# Side-chain requirements of a minibinder against the RutC family protein UK114

The target was the RutC family protein UK114 from Neoptera.

Target sequence: MTAHWQTTVHFRSGDHQHRQHALRRQQPGLEEQTAARTSTDMSKIIKKIIKTPLAAAPVAPYNQAVVAGNTVYCSGMLGVNKDTMQLVPGGTVAQAREAFINLRHVLEASGSSFEKVVKMTVLLQNLDDFKDVNEVYKEFFKQPYPARTAYQVARLPMNAAIEMEAVALVGEVQIVE

Starting binder sequence: ELTPEQKERVKKAAGVRAMMFDPDDPENFGDFSPEEREQYREITAGPANAESMAAYLALSPDVQDRLEAIWERDYLQ

Here is the predicted structure of the unmutated complex.
């Protein structure tokens, strides 16, 4: 059972109501939000930075994911092994699988999962790989599938064969058909 | 398994590779010789796999330091 966070915070002095502190919801992501609130201005919107050592570390100006409200925005994942920081051998299919593994860890660190992904974007160096990539994709996604855009690009970072990003939900999800 | 020092070296190399620097850009490569720029271009033409990363790490220490400085400037601030 997750307790509903009562949400009211107030401050009662002066003409500019210094608003009393709002309590945050007590969902799994809410525990992290609660920790963030101990260090933040409660009158501000929370932007939670996600960092996990279980996925390839950022080596450019980005974070692995950012959570805003009930939504996680994942950075593009490459088929990079987190320990060697190199693209895995085996071409597009192997890089796709490793990128999904990186994405899985980032989603989990964000309080989400593949089942909660609402949008995938898949960038390919060569669209001729699309059928093989779709077979890997089905190893990680089951019906109902998220929305998806996929297309060929001129070049990817590290000259990778594939990059993918997700937008996903945090919390309990009810599917309505 | 990599030591902490080896992990740091590999991370810096990965960072340089991820930035996709243009070896003809004088802001970044103005103090590189034509030969050094061509070495970088050749090493970075393909995917950042084990072979090309090993070739990168075999560049002279001075060349690697200059490339890392560009990466650190652009990535870290």
């Amino acid at each position: 059972m997750t307790a509903h966070w009562q949400t009211t915070v107030h401050f009662r002095s002066g003409d500019h109501q210094h608003r009393q502190h709002a309590l945050r919801r007590q969902q799994p992501g809410l525990e992290e939000q609660t920790a963030a609130r101990t260090s933040t201005d409660m009158s501000k919107i929370i932007k939670k930075i996600i960092k996990t050592p279980l996925a390839a570390a950022p080596v450019a100006p980005y974070n692995q994911a950012v959570v805003a409200g009930n939504t996680v925005y994942c950075s593009g994942m490459l088929g990079v092994n987190k320990d060697t920081m190199q693209l895995v051998p085996g071409g597009t299919v192997a890089q796709a699988r490793e990128a999904f593994i990186n994405l899985r860890h980032v989603l989990e660190a964000s309080g989400s999962s593949f089942e909660k992904v609402v949008k995938m974007t898949v960038l390919l160096q060569n669209l001729d790989d699309f059928k093989d990539v779709n077979e890997v994709y089905k190893e990680f996604f089951k019906q109902p599938y998220p929305a998806r855009t996929a297309y060929q690009v001129a070049r990817l970072p590290m000259n990778a064969a594939i990059e993918m990003e997700a937008v996903a939900l945090v919390g309990e999800v009810q599917i309505v058909e | 398994e990599l030591t902490p020092e080896q992990k740091e070296r590999v991370k810096k190399a990965a960072g340089v590779r991820a930035m996709m620097f243009d070896p003809d850009d004088p802001e970044n490569f103005g103090d590189f010789s034509p030969e050094e720029r061509e070495q970088y271009r050749e090493i970075t033409a393909g995917p950042a796999n084990a072979e090309s990363m090993a070739a990168y790490l075999a560049l002279s220490p001075d060349v690697q330091d200059r490339l890392e400085a560009i990466w650190e400037r652009d990535y870290l601030q």

No binder was made or assayed, and all structures and binding effects are predictions.

(1) Arg17Met + Ala18Tyr improved predicted binding, and this candidate became the baseline. Binder Ala18 had only grazed the target, whereas Tyr18 lay against target Val59, Ala60, Leu78, Pro157 and Met158. Position 17 remained peripheral. The aromatic ring plausibly filled a nonpolar hollow, although the two mutations were not separated.

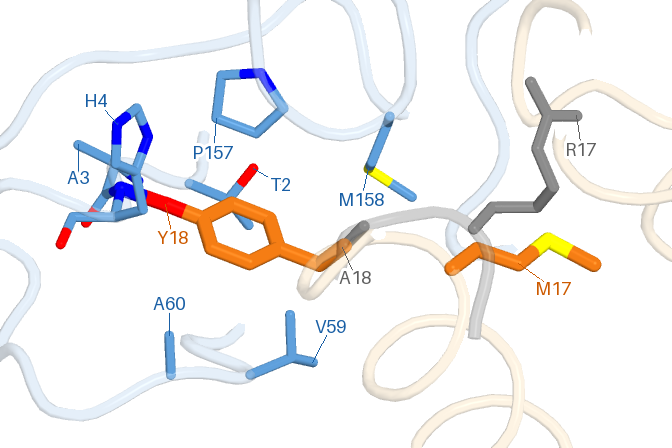
Ala18Tyr + Arg17Met, with old side chains gray, new ones orange and target residues, including Val59, Ala60, Pro157 and Met158, blue. Here and below, any dashes link polar atoms that lie close in one sampled model; a bond that most other predictions lack is treated as absent in the text.

(2) With Leu2Phe + Val10Asn + Met53Ala, computed binding went up, and all three were kept. Binder Asn10 preserved valine's contacts with target Thr84 and Met85, while its amide added a hydrogen bond to the target Asp83 backbone. Binder Phe2 settled against target Asp83 and Thr84, and binder Lys7 formed a salt bridge with that aspartate. Ala53 still met target Gln86.

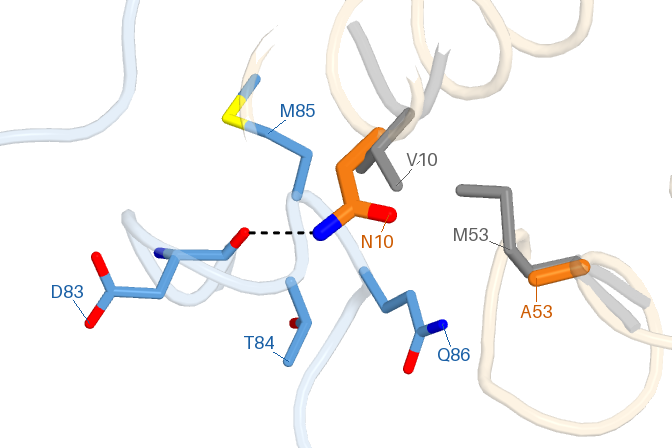
Val10Asn + Met53Ala beside target Asp83, Thr84, Met85 and Gln86.

(3) Tyr18Gly + Ala45Leu + Asn49Tyr scored far below the baseline. Glycine gave up the ring's contacts, the binder moved, and its Ala48 lost backbone hydrogen bonds with target Leu87 and Met158. New packing by binder Tyr49 against those two residues evidently did not compensate.

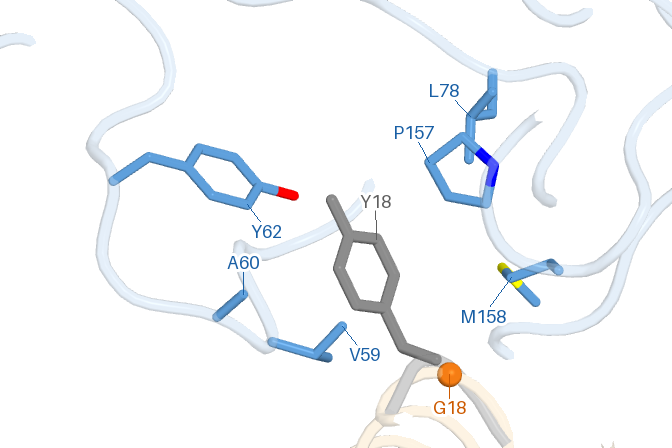
Tyr18Gly with target Val59, Ala60, Pro157 and Met158.

(4) Ala50Ile + Trp71Arg + Tyr75Asn was predicted to weaken binding. Binder Arg71 kept the hydrogen bond to the target Val59 backbone but lost tryptophan's packing there, and Asn75 met target Pro61 instead of Val59 and Ala60. Losing aromatic cover probably outweighed the contacts that Ile50 gained with target Thr84 and Gln86.

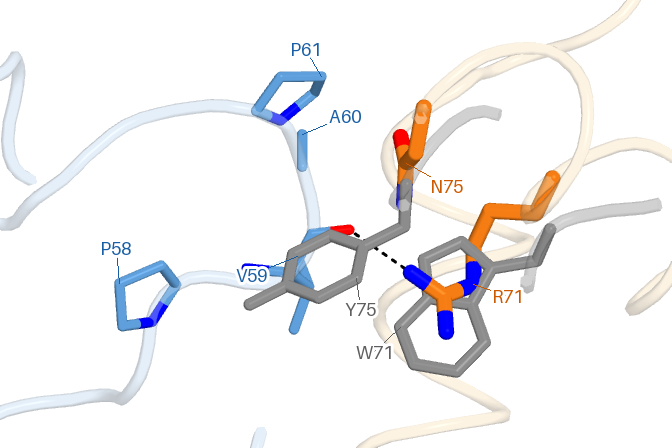
Tyr75Asn + Trp71Arg along target Pro58 to Pro61.

(5) Gly46Glu + Ala50Gln reduced predicted binding. The backbone hydrogen bond from binder Gly46 to target Asn159 disappeared, and neither new side chain made substantial contact. Glycine may permit a loop conformation that glutamate disfavors.

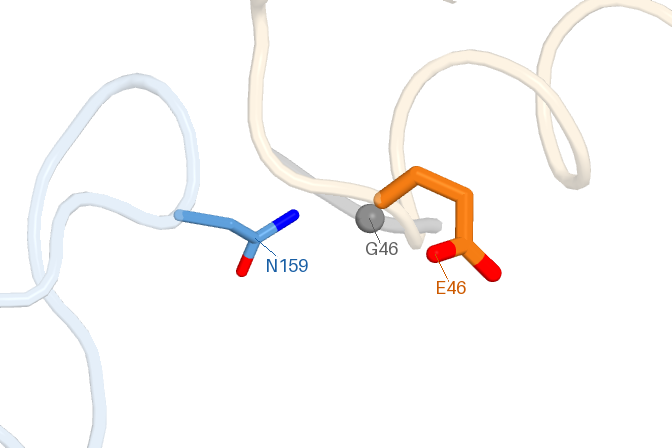
Gly46Glu near target Asn159.

(6) For Pro47Val + Ala53Asp, computed binding went down. Binder Val47 engaged target Leu87 more closely than proline had, and Asp53 added a hydrogen bond to target Gln86, so the contacts did not explain the decline.

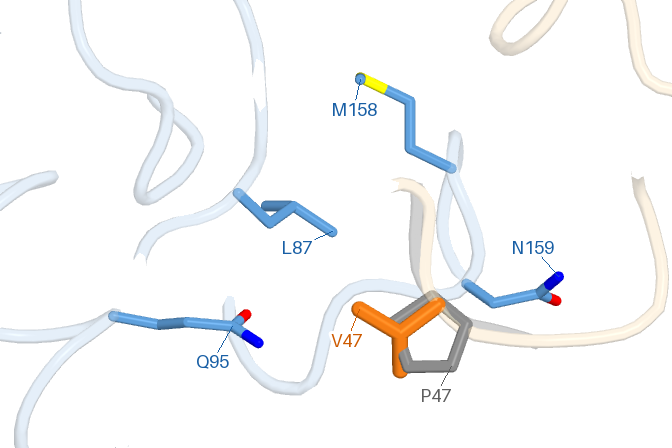
Pro47Val with target Leu87, Gln95, Met158 and Asn159.

(7) Tyr18Arg + Asn49Thr scored below the baseline. Binder Arg18 retained target Val59, Pro157 and Met158 and hydrogen-bonded to target Tyr62, but no longer reached Ala60. Position 49 stayed marginal. A flexible, charged side chain probably suited this largely nonpolar site less well than a ring.

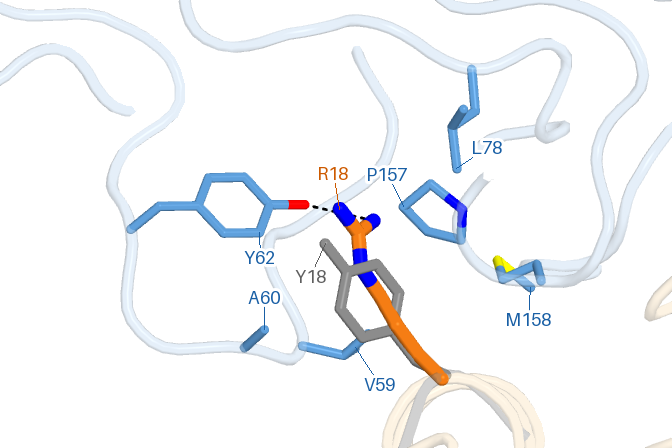
Tyr18Arg among target Val59, Ala60, Tyr62, Pro157 and Met158.

(8) Phe2Leu + Asn10Val + Tyr18Ala, which restored three starting residues, reduced predicted binding. Most packing at binder position 18 vanished, together with the hydrogen bond and salt bridge to target Asp83. Because two patches were disturbed at once, the cost could not be apportioned.

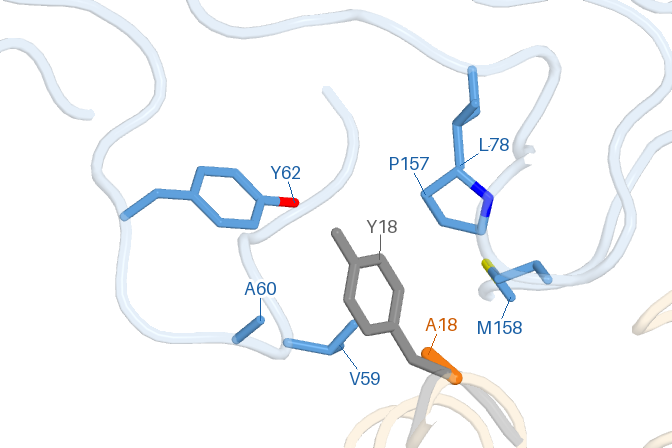
Tyr18Ala facing target Val59, Ala60, Pro157 and Met158.

(9) Phe2Leu + Asn10Ile was predicted to weaken binding. Binder Ile10 still rested against target Thr84 and Met85, but its hydrocarbon side chain could not replace asparagine's hydrogen bond to target Asp83. Leu2 made little contact, the binder changed position, and its Lys7 salt bridge broke.

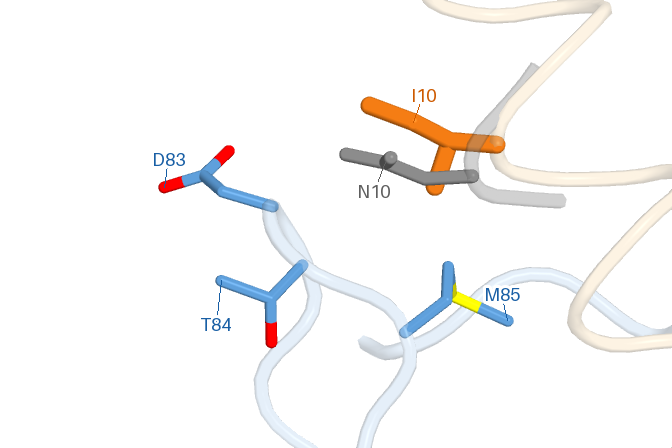
Asn10Ile beside target Asp83, Thr84 and Met85.

(10) With Ala14Val + Pro47Asp + Ala50Gln, computed binding went down sharply. Binder Val14 reached target Val59 and Met158 in addition to Met85, and Asp47 hydrogen-bonded to target Asn159. However, the binder was displaced, and its Thr44 lost a backbone hydrogen bond to that asparagine. Either added bulk at position 14 or loss of the rigid proline could have disturbed the fit.

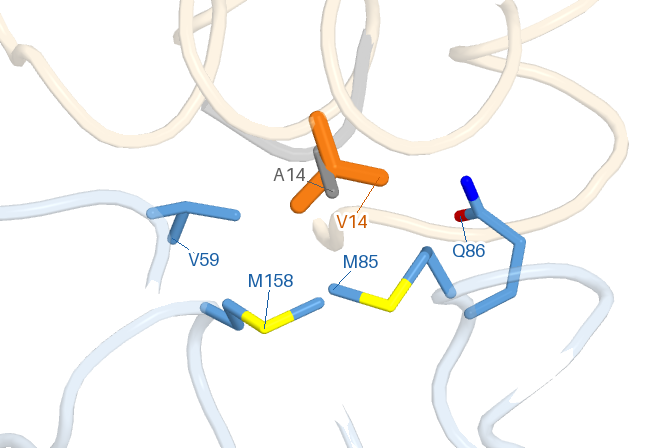
Ala14Val with target Val59, Met85, Gln86 and Met158.

(11) Lys11Ser + Tyr18Leu + Tyr75Gln greatly reduced predicted binding. Binder Ser11 lost lysine's packing against target Ala57 and Val59, Leu18 fell short of target Ala60, and Gln75 merely brushed the surface that tyrosine had covered. All three thus thinned contact with the same nonpolar target loop.

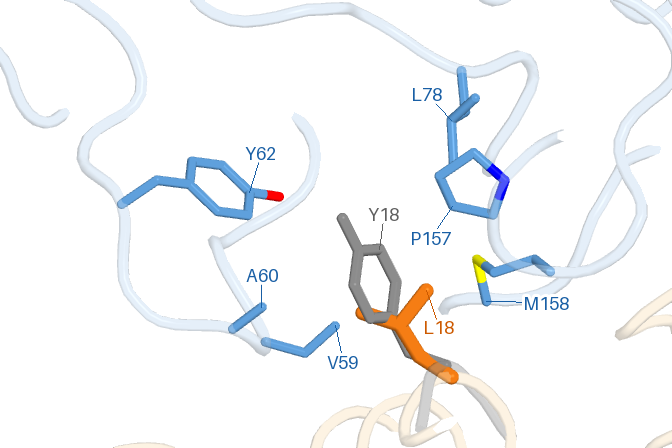
Tyr18Leu among target Val59, Ala60, Pro157 and Met158.

(12) Ala14Trp + Tyr18Ala scored far below the baseline. Binder Trp14 made backbone hydrogen bonds to target Thr84 and Met85 and extended its packing to Gln86 and Met158, while Ala18 retained only target Met158. A large ring one helical turn away apparently could not substitute for Tyr18.

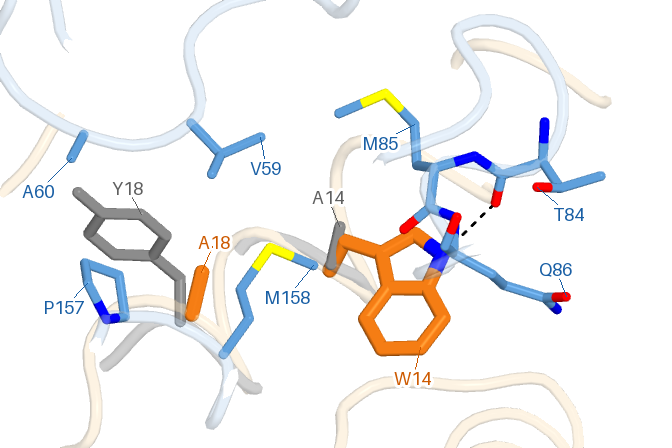
Ala14Trp + Tyr18Ala with target Val59, Thr84, Met85, Gln86 and Met158.

(13) Lys11Leu + Ala14Leu + Tyr75Gln was predicted to weaken binding severely. Binder Leu11 lost target Ala57, and Gln75 lost target Val59. Leu14 added contacts with target Val59, Val80 and Met158, but these either failed to offset the losses or reflected crowding.

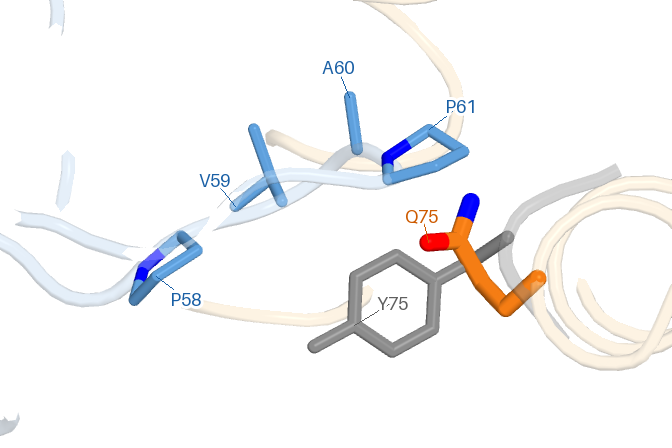
Tyr75Gln along target Pro58 to Pro61.

(14) Met19Ile + Met20Gly + Thr44Ile improved predicted binding and became the baseline. Binder Gly20 surrendered methionine's contacts with target Arg155 and Pro157. Position 19, previously disengaged, took over, with Ile19 lying against that proline and forming a backbone hydrogen bond to the arginine. Binder Tyr18 gained a backbone-to-backbone hydrogen bond with target Met158, and Ile44 kept threonine's backbone bond to target Asn159. Glycine's flexibility may have let the main chain approach more closely, although no mutation was examined alone.

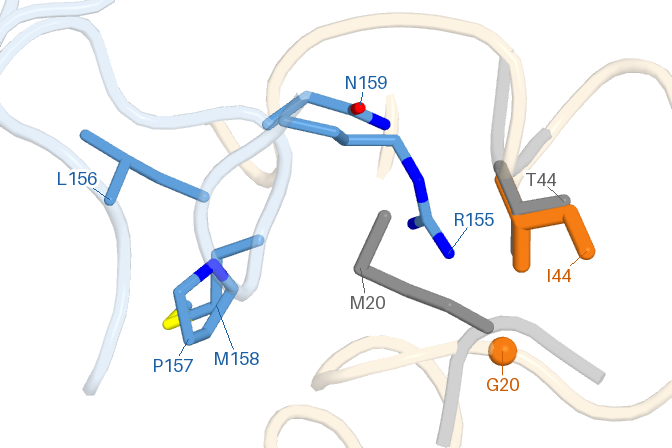
Met20Gly + Thr44Ile beside target Arg155 to Asn159.

(15) After Ala14Trp + Tyr18Ala + Ile19Met, computed binding went down steeply. The binder lost its Tyr18 packing and the backbone hydrogen bonds from positions 18 and 19 to target Met158 and Arg155. Met19 met target Ala60 instead, and the wider contacts of Trp14 again brought no rescue.

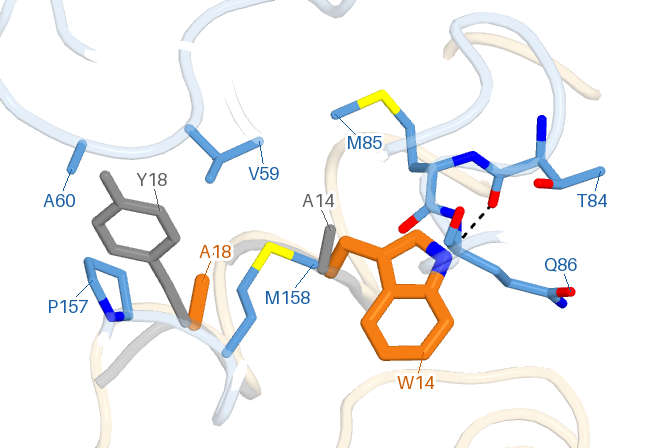
Tyr18Ala + Ala14Trp with target Val59, Met85, Pro157 and Met158.

(16) Phe2Leu + Ala53Leu + Trp71Tyr scored below the baseline. Binder Tyr71 reproduced tryptophan's hydrogen bond and packing at target Val59, and Leu53 still met target Gln86. The decline may instead have reflected scattered losses: binder position 2 left target Thr84, Asn10 left target Met85, and Tyr75 left target Ala60 and Pro61.

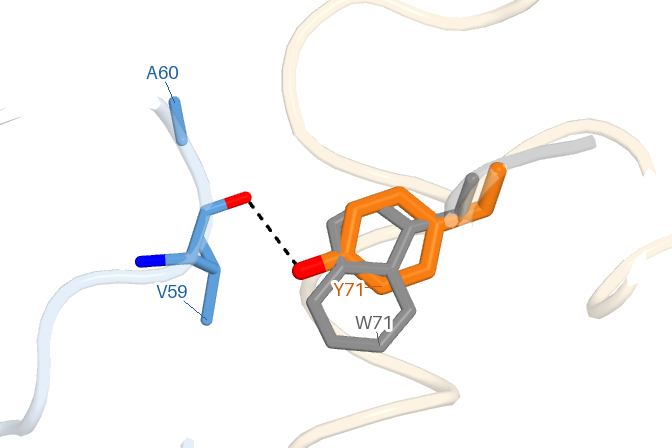
Trp71Tyr near target Val59 and Ala60.

(17) Asn10Leu + Ile19Gly + Ser33Thr greatly reduced predicted binding. Target Asp83 lost its hydrogen bond, salt bridge and packing from binder positions 10, 7 and 2, respectively. Binder Gly19 released target Arg155 and Pro157, while position 33 stayed outside the interface. The damage probably came from loosening two patches together.

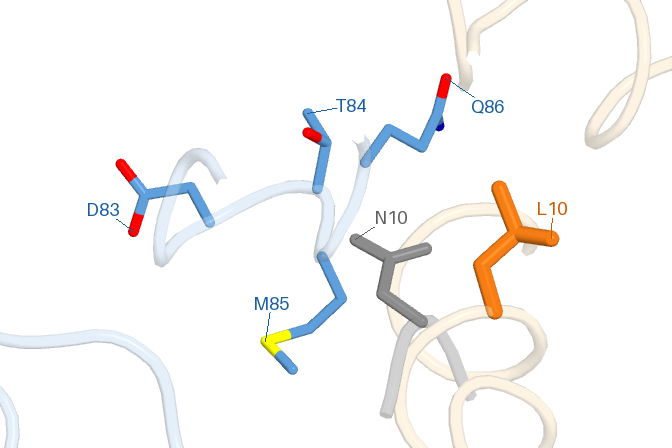
Asn10Leu beside target Asp83 to Gln86.

(18) Phe2Leu + Asn49Asp left predicted binding essentially unchanged, and the baseline was retained. Binder Leu2 kept contact with target Asp83 but not Thr84, and Asp49, like asparagine, only skimmed target Gln86 and Leu87. This suggested that earlier declines involving Phe2Leu owed more to the accompanying mutations.

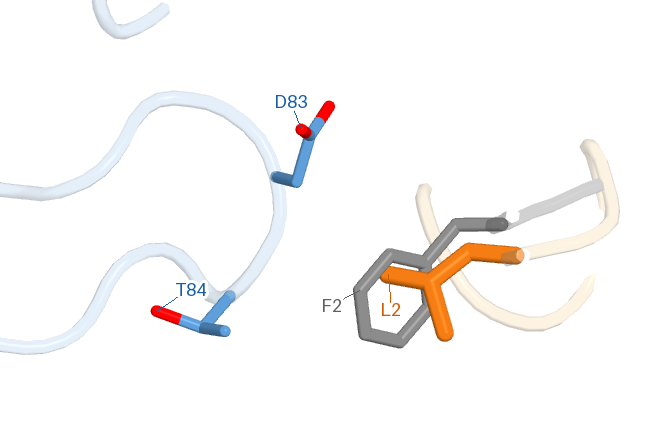
Phe2Leu near target Asp83 and Thr84.

The best design was candidate 14, which also carried the mutations of candidates 1 and 2. It scored far above the starting binder, and its interface was predicted with confidence.

Final binder sequence: EFTPEQKERNKKAAGVMYIGFDPDDPENFGDFSPEEREQYREIIAGPANAESAAAYLALSPDVQDRLEAIWERDYLQ

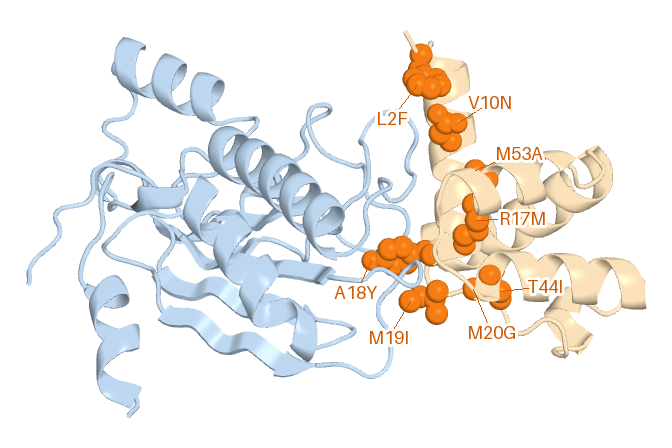
The final complex, with the target pale blue, the binder pale orange and side chains that differ from the start as orange spheres.

Overall, the predictions favored aromatic cover of nonpolar target loops, supported by backbone hydrogen bonds. Binder Tyr18 bridged target Val59, Ala60, Pro157 and Met158, while binder Lys11, Trp71 and Tyr75 covered the target stretch from Ala57 to Pro61. At target Asp83, the preferred partners were an amide at binder position 10 and a positive charge at 7. Binder Ile19, followed by Gly20, engaged target Arg155 and Pro157, and the binder backbone at Ile44, Gly46 and Ala48 held target Leu87, Met158 and Asn159.

The predictions disfavored replacing binder Tyr18, Trp71, Tyr75, Gly46 or Pro47, making position 10 hydrophobic, and enlarging Ala14, even when contacts were added. Positions 2 and 49 appeared more tolerant. Because every candidate combined mutations, these preferences for individual positions remained inferences.